A surface that mixes charged and hydrophobic side chains poses a chemical problem: a binder has to cover the oily parts without stranding polar groups away from water or a hydrogen-bonding partner. Here that surface belongs to the bacterial FAD assembly factor SdhE, and the binder is a nanobody. All structures and outcomes below are computed, with each verdict resting on a predicted interface rather than an experiment.

Target sequence: MTTEAELNRLKWQCRRGMLELDLFLQNFLEGSYNKLPQKDQGLFAELLSNTDQDLYAWLTGQEEPSNEAFKRMVKLIRQQPKTIF

Starting nanobody: DVQLVESGGGLVQPGGSLRLSCAASGRTISTYVMGWFRQAPGKAREFVVAITPLGFIVDAVSLEGRFTISRDNAKNTVYLQINSLRPEDTAVYYCASSESLPTYAITDPSEYDYWGQGTLVTVSS

Folding the sequences together gives this model.
Amino acid sequence: MTTEAELNRLKWQCRRGMLELDLFLQNFLEGSYNKLPQKDQGLFAELLSNTDQDLYAWLTGQEEPSNEAFKRMVKLIRQQPKTIF
Amino acid sequence: DVQLVESGGGLVQPGGSLRLSCAASGRTISTYVMGWFRQAPGKAREFVVAITPLGFIVDAVSLEGRFTISRDNAKNTVYLQINSLRPEDTAVYYCASSESLPTYAITDPSEYDYWGQGTLVTVSS
Repeated sequence: MTTEAELNRLKWQCRRGMLELDLFLQNFLEGSYNKLPQKDQGLFAELLSNTDQDLYAWLTGQEEPSNEAFKRMVKLIRQQPKTIF
Repeated sequence: DVQLVESGGGLVQPGGSLRLSCAASGRTISTYVMGWFRQAPGKAREFVVAITPLGFIVDAVSLEGRFTISRDNAKNTVYLQINSLRPEDTAVYYCASSESLPTYAITDPSEYDYWGQGTLVTVSS
């Protein structure tokens, strides 16, 4: 289970300073993260260690991660609804 | 530069609906954040709703989902559908655009580069 401290760290890590990258990550954390199995929650946290440039290219569909687990996680994030707040 | 022209304002009864248009010229708006703001007499300009190039929609929680933005890139136009109109919705409605802004700025009118002249919506009381 994700603790409050862990959730706060993730919220901070989802603030990358690029509008649509932030929206992809923050919307997923708010609406989908808590519904993931624990192993996928860990994978999302690990995904956030990648560079903004890589994350942006993956989430917009310009490139795919070479890591198969990241590829699956990116697909989940891209499939979320885009209405926020 | 982008030129924005709002239309569709007018006098409506409470509970009614209205659709505003914002026609853009000069550049295509498909890569722009497009936002709607409003300003009631004597008040500061207030964020209503915005749409990003990838289709993310950010709306003001206080407006309870009564305001819906859409974009038609083929017509270079954005729309604001206003439902369940109330007298407090009376304002000049402005369309605004920015090619780039940080996430925290999407609700901040000072961060938008181009503005229309506005269209007046009056809800009778």

Numbering is sequential along each chain and follows no antibody scheme. The starting nanobody meets the target mainly through its CDR2 loop, with further contacts from CDR3 and the framework. Each round makes one substitution in the reference, meaning the best design so far, and is judged against it.

What does p.Val58Met, in CDR2, do to the starting design?

Prediction: It is expected to impair binding. Val58 only grazes target Ile84 and Phe85, and with methionine the nanobody cannot be placed reliably. A long, flexible side chain may support the local backbone less well than branched valine, though such faint contacts do not settle the cause.

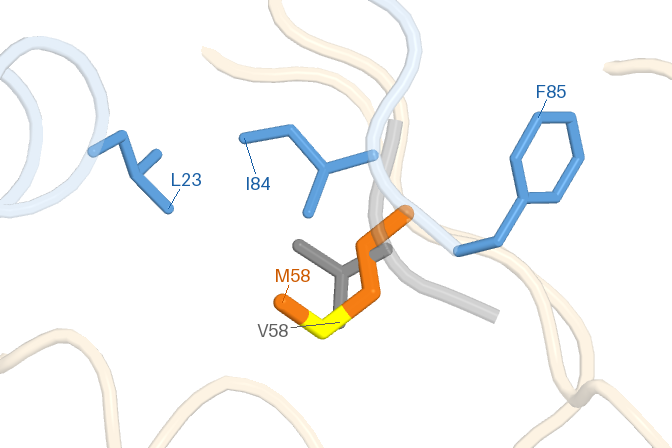
The p.Val58Met site with target Leu23, Ile84 and Phe85; close-ups show the old side chain in gray, the new one in orange and target residues in blue. In every panel, a dashed line is a polar contact in that particular model; the text counts only contacts that most of the models share.

How does the complex respond to p.Leu54Lys in CDR2?

Prediction: The modelled complex is strongly destabilized. Leu54 rests against target Glu20 and Phe24, and its backbone hydrogen-bonds to Glu20. Lysine might seem a natural partner for that glutamate, yet no dependable binding mode emerges. Its length and charge may be hard to accommodate beside the aromatic ring.

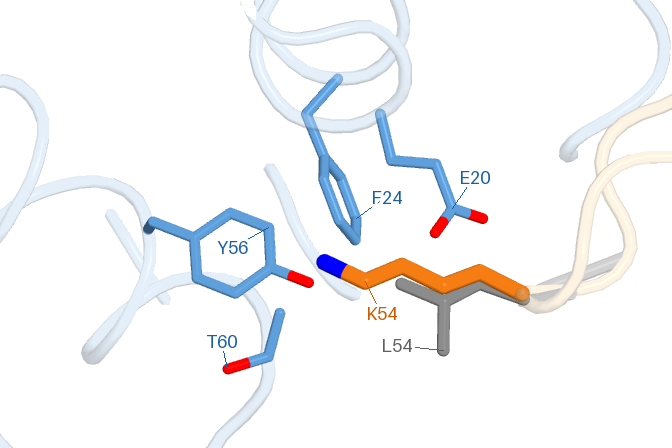
The p.Leu54Lys variant laid onto the reference pose, with target Glu20, Phe24, Tyr56 and Thr60.

What follows from p.Thr103Asn in CDR3?

Prediction: The substitution is predicted to be damaging. Thr103 lies against target Leu19, Asp22 and Leu23 and hydrogen-bonds to Asp22, whereas the variant's placement is uncertain. Threonine offers a hydroxyl for the acid and a methyl for the leucines. Asparagine keeps the polarity but lacks that methyl, which may explain the loss.

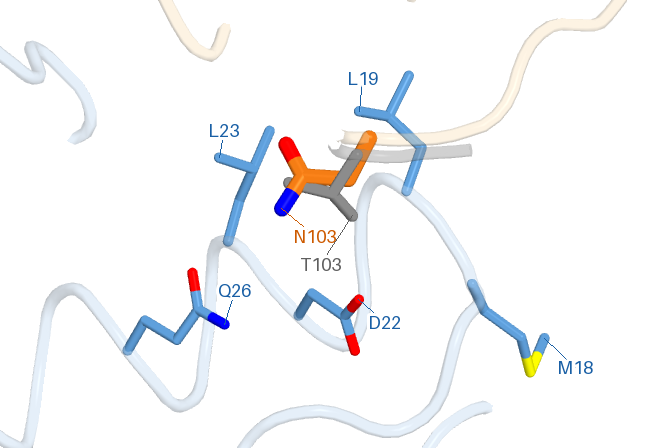
The p.Thr103Asn site with target Leu19, Asp22 and Leu23.

Back in CDR2, how does p.Phe56Ile fare?

Prediction: Binding is predicted to be impaired. The Phe56 ring sits among target Leu23, Phe24, Lys82 and Ile84, linking a helix to the C-terminal tail. Isoleucine yields no trustworthy arrangement. Although hydrophobic, it is shorter and branched, and probably cannot span the same space.

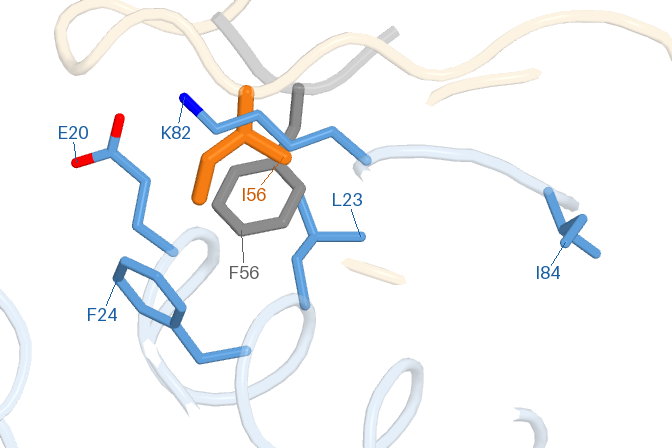
The p.Phe56Ile site with target Leu23, Phe24, Lys82 and Ile84.

And p.Phe56Tyr, at the same position?

Prediction: This is expected to be severely damaging. Tyrosine keeps the ring that meets target Leu23 and Phe24, but the complex no longer has a well-defined geometry. The only addition is a hydroxyl, suggesting that the tip of the ring has little room for an extra atom or no partner for a polar one.

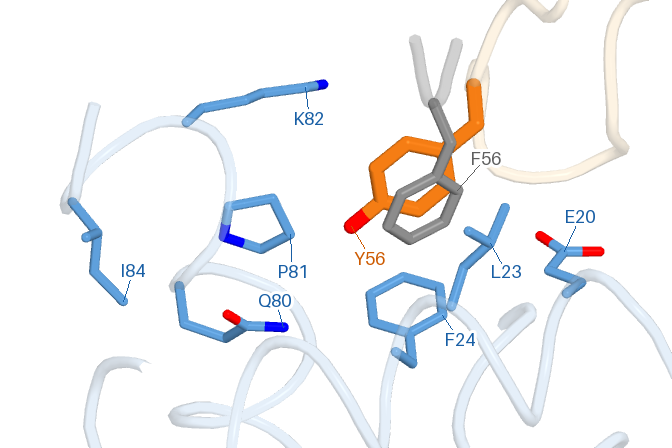
The p.Phe56Tyr site with target Leu23, Phe24, Gln80, Pro81 and Lys82.

What is the effect of p.Thr52His in CDR2?

Prediction: It greatly impairs predicted binding. Thr52 both touches and hydrogen-bonds to target Glu20, and the histidine variant cannot be positioned with confidence. Histidine can also donate a hydrogen bond, but its bulky ring probably cannot do so from the spot the small hydroxyl occupies.

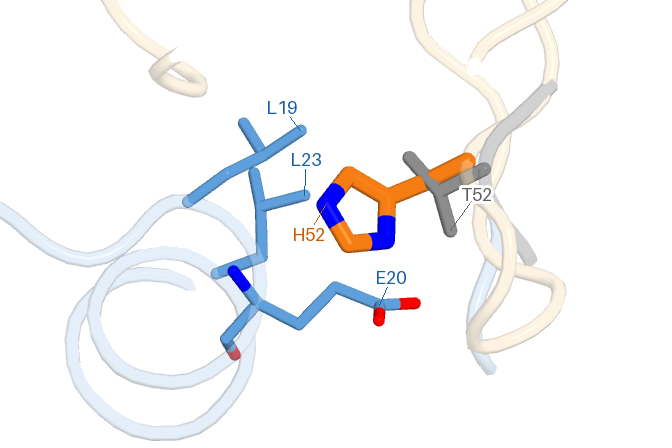
The p.Thr52His variant laid onto the reference pose, with target Leu19, Glu20 and Leu23.

How does p.Leu54Arg in CDR2 compare with the reference?

Prediction: Arginine is predicted to destabilize the complex sharply. The leucine's contacts with target Glu20 and Phe24 give way to an unresolved binding mode. Together with the lysine result, this suggests that long, positive side chains fit poorly here despite the nearby acid.

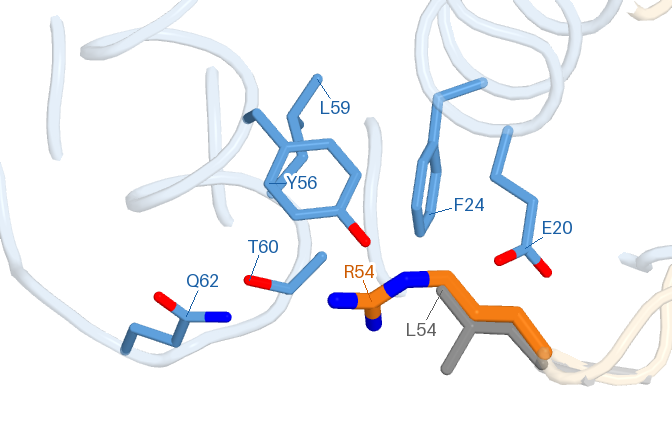
The p.Leu54Arg variant laid onto the reference pose, with target Glu20, Phe24, Tyr56 and Thr60.

What happens with p.Ile106Leu in CDR3?

Prediction: The substitution is expected to be tolerated, without enough change to replace the reference. Ile106 has no consistent target contact at this stage, while leucine reaches target Leu19. Moving the branch point brings two hydrophobic side chains together, but the contact apparently adds little.

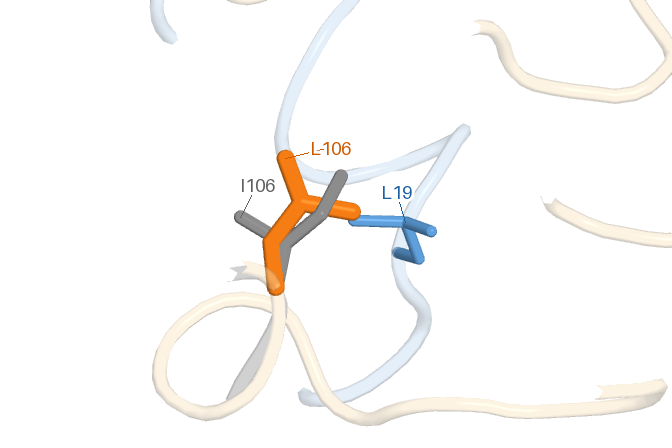
The p.Ile106Leu site with target Leu19.

Where does p.Thr52Leu, in CDR2, leave the design?

Prediction: It leaves modelled binding impaired. Leucine has no hydroxyl to continue the threonine's hydrogen bond with target Glu20, and its own contacts cannot be assigned reliably. With histidine also disfavored, this position seems to need both small size and a well-placed donor.

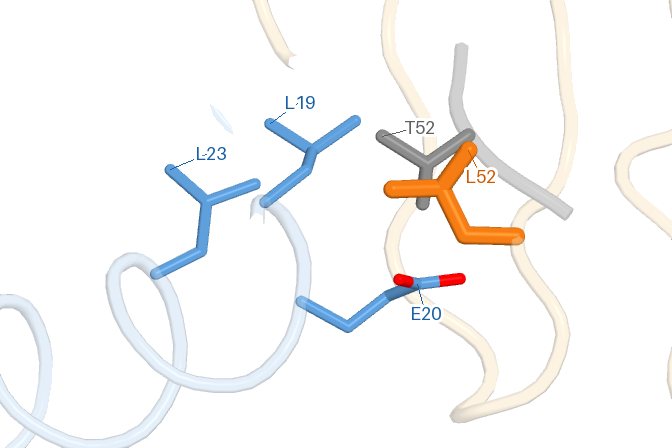
The p.Thr52Leu site with target Leu19, Glu20 and Leu23.

What comes of p.Phe56Met in CDR2?

Prediction: The complex is predicted to be destabilized. Flexible methionine could in principle follow the ring between target Leu23, Phe24, Lys82 and Ile84, but no convincing fit appears. The replacements tried here all point to a preference for a flat, entirely nonpolar ring.

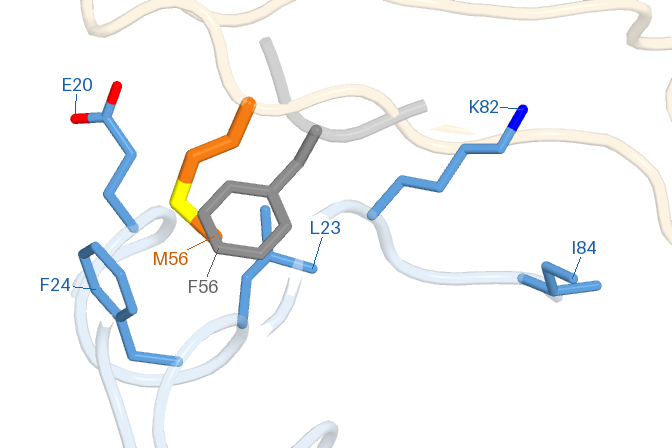
The p.Phe56Met site with target Leu23, Phe24, Lys82 and Ile84.

How is p.Pro53Thr received in CDR2?

Prediction: It is computed to be damaging. Pro53 makes only glancing contact with target Glu20, and the variant's orientation is unclear, so direct contacts explain little. Proline restricts the backbone and may hold its neighbors, Thr52 and Leu54, in position for their hydrogen bonds.

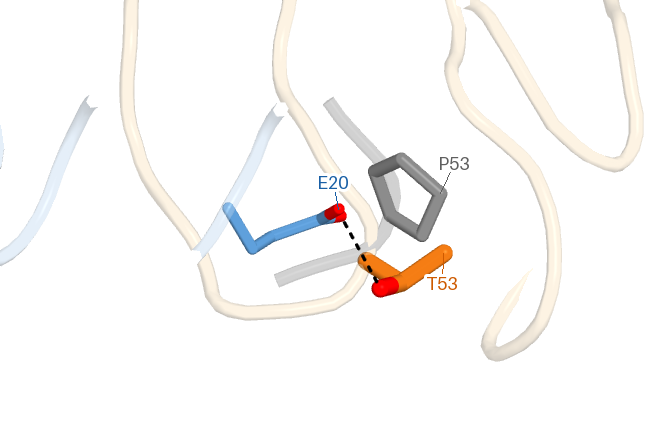
The p.Pro53Thr site with target Glu20.

What does p.Asp59Phe in CDR2 change?

Prediction: It is expected to improve binding greatly, and this variant replaces the starting design as the reference. Asp59 only brushes target Ile84 and Phe85. Phe59 lies against target Thr83 and Phe85 and forms a backbone-to-backbone hydrogen bond with Ile84. Nearby, binder Val58 gains packing with Ile84, while binder Phe56 loses its contact with Ile84 and framework Val61 its contact with Phe85.

Exchanging a carboxylate for an aromatic ring plausibly suits this hydrophobic tail, and may let the two backbones draw close enough to extend their pairing.

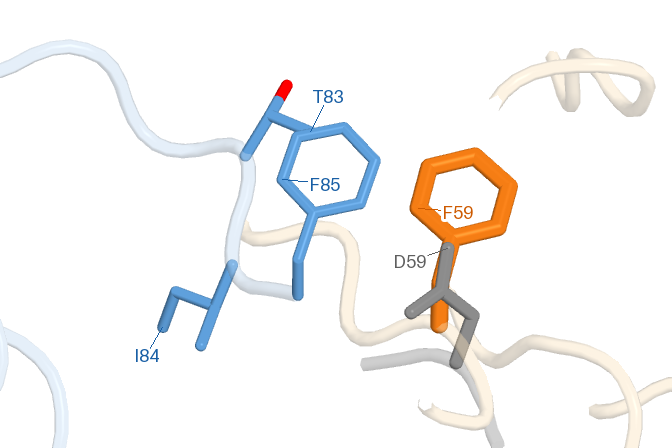
The p.Asp59Phe site with target Thr83, Ile84 and Phe85.

With Phe59 in place, how does p.Leu54Asn in CDR2 fare?

Prediction: It is predicted to be tolerated, and the reference keeps leucine. In that reference, Leu54 touches target Glu20 and bonds to it through the backbone. Asn54 retains both interactions, adds a side-chain hydrogen bond to Glu20 and a backbone one to target Lys82, and contacts target Phe24 and Thr60. Binder Phe56 also regains target Ile84. The cost of removing water from the amide may cancel these gains. In this background, at least, the position need not be hydrophobic.

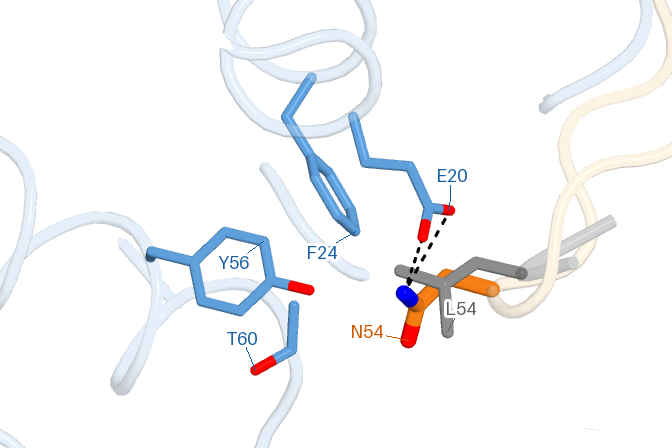
The p.Leu54Asn site with target Glu20, Phe24, Tyr56 and Thr60.

What is the result of p.Ile57Leu in CDR2?

Prediction: Modelled binding is essentially unchanged, so Ile57 stays. Either residue pairs its backbone with those of target Lys82 and Ile84, an interaction that does not directly involve the side chain. Binder Phe56 and Val61 recover their contacts with target Ile84 and Phe85, respectively, without evident benefit.

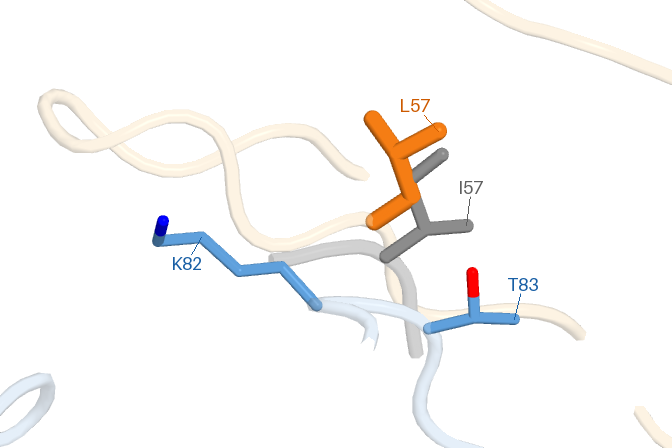
The p.Ile57Leu site with target Lys82 and Thr83.

And what of p.Ile57Tyr?

Prediction: Tyrosine is expected to impair binding. The backbone hydrogen bonds to target Lys82 and Ile84 persist, and binder Phe56 again reaches Ile84, so the contacts do not account for the decline. A large aromatic group may simply be harder to house here than isoleucine or leucine.

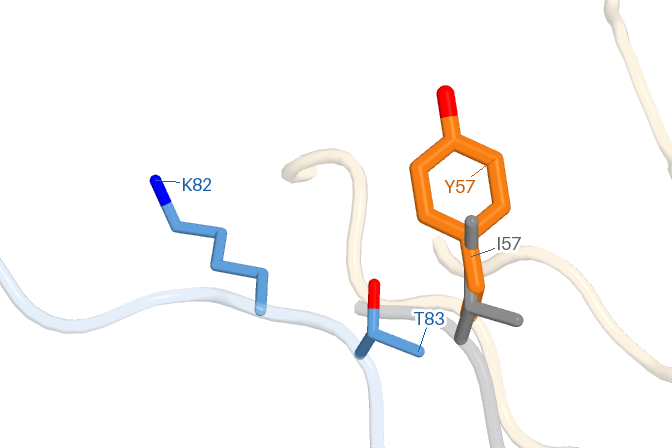
The p.Ile57Tyr site with target Lys82 and Thr83.

Turning to CDR3, what does p.Pro102Ser do?

Prediction: It is computed to be neutral and is not carried forward. Pro102 skims target Leu19, and serine makes similarly faint contact with target Gly17 and Leu19. Binder Thr103 loses its packing against Leu19 at no clear cost. The rigidity of proline appears dispensable at this position.

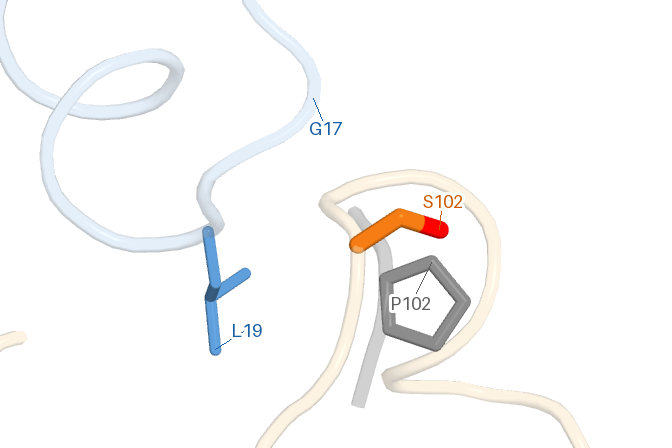
The p.Pro102Ser site with target Gly17 and Leu19.

How does the same position respond to p.Pro102Arg?

Prediction: Arginine is predicted to stabilize the complex, and it joins Phe59 in the reference. The proline's light touch on target Leu19 disappears, and Arg102 has no persistent target contact of its own. Meanwhile, binder Tyr104 comes to rest on target Gly17, and binder Thr103 gives up both its hydrogen bond and its packing with target Asp22.

The benefit is therefore probably indirect, perhaps a shift of CDR3 that brings the tyrosine against the exposed backbone of the glycine. Removing proline is not a sufficient explanation, since serine brings no gain.

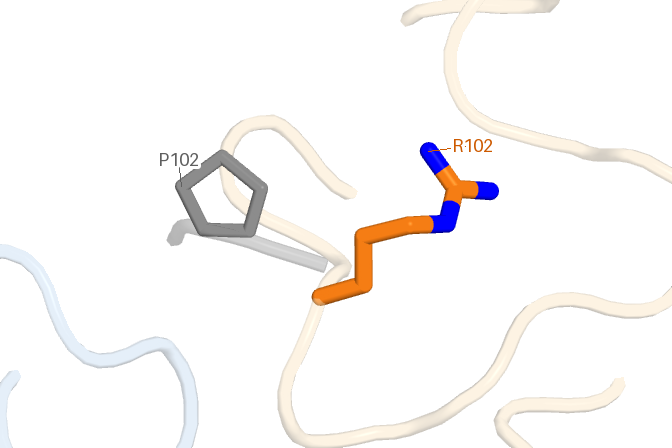
The p.Pro102Arg site, with the previous binder laid onto the new pose and no target residue near enough to draw.

What does p.Ser100Trp in CDR3 bring?

Prediction: It is expected to be damaging, and serine is retained. Ser100 lies at the fringe of target Leu19 and Glu20, while the much larger tryptophan finds no lasting contact. The ring may disturb the loop, although the contacts leave the cause open.

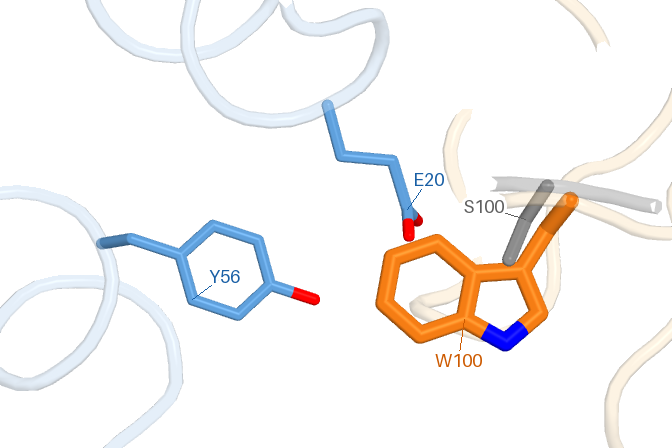
The p.Ser100Trp site with target Glu20 and Tyr56.

The best design overall is p.Asp59Phe/p.Pro102Arg. It is predicted to bind far better than the starting nanobody, and its interface is modelled with confidence.

Final nanobody: DVQLVESGGGLVQPGGSLRLSCAASGRTISTYVMGWFRQAPGKAREFVVAITPLGFIVFAVSLEGRFTISRDNAKNTVYLQINSLRPEDTAVYYCASSESLRTYAITDPSEYDYWGQGTLVTVSS

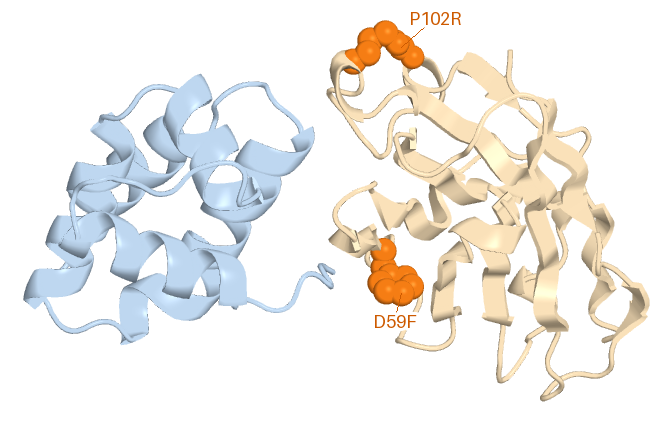
The whole final complex, with the target in pale blue, the binder in pale orange and the side chains of p.Asp59Phe/p.Pro102Arg as orange spheres.

What, then, does this target want from a binder?

The predictions favor an interface carried by CDR2, with its backbone paired to the target's tail. Binder position 57 bonds to target Lys82 and Ile84 and accepts isoleucine or leucine. Beside it, Val58 covers target Ile84, and phenylalanine at 59, the source of the largest gain, meets target Thr83 and Phe85 while extending the backbone pairing.

Against the target helix, they favor phenylalanine at binder position 56 for Leu23 and Phe24, and a small hydrogen-bond donor, threonine, at 52 for Glu20. Proline is preferred at 53, while leucine or the similarly sized asparagine serves at 54. In CDR3, Thr103 and Ile106 cover target Leu19 in the final model and Tyr104 meets target Gly17, with arginine at 102 apparently helping indirectly.

The changes they disfavor most are a long, positive side chain at binder position 54, histidine at 52 and a hydroxyl on the ring at 56. They also count against leucine at 52, threonine at 53, isoleucine or methionine at 56, asparagine at 103, and added bulk at 57, 58 or 100.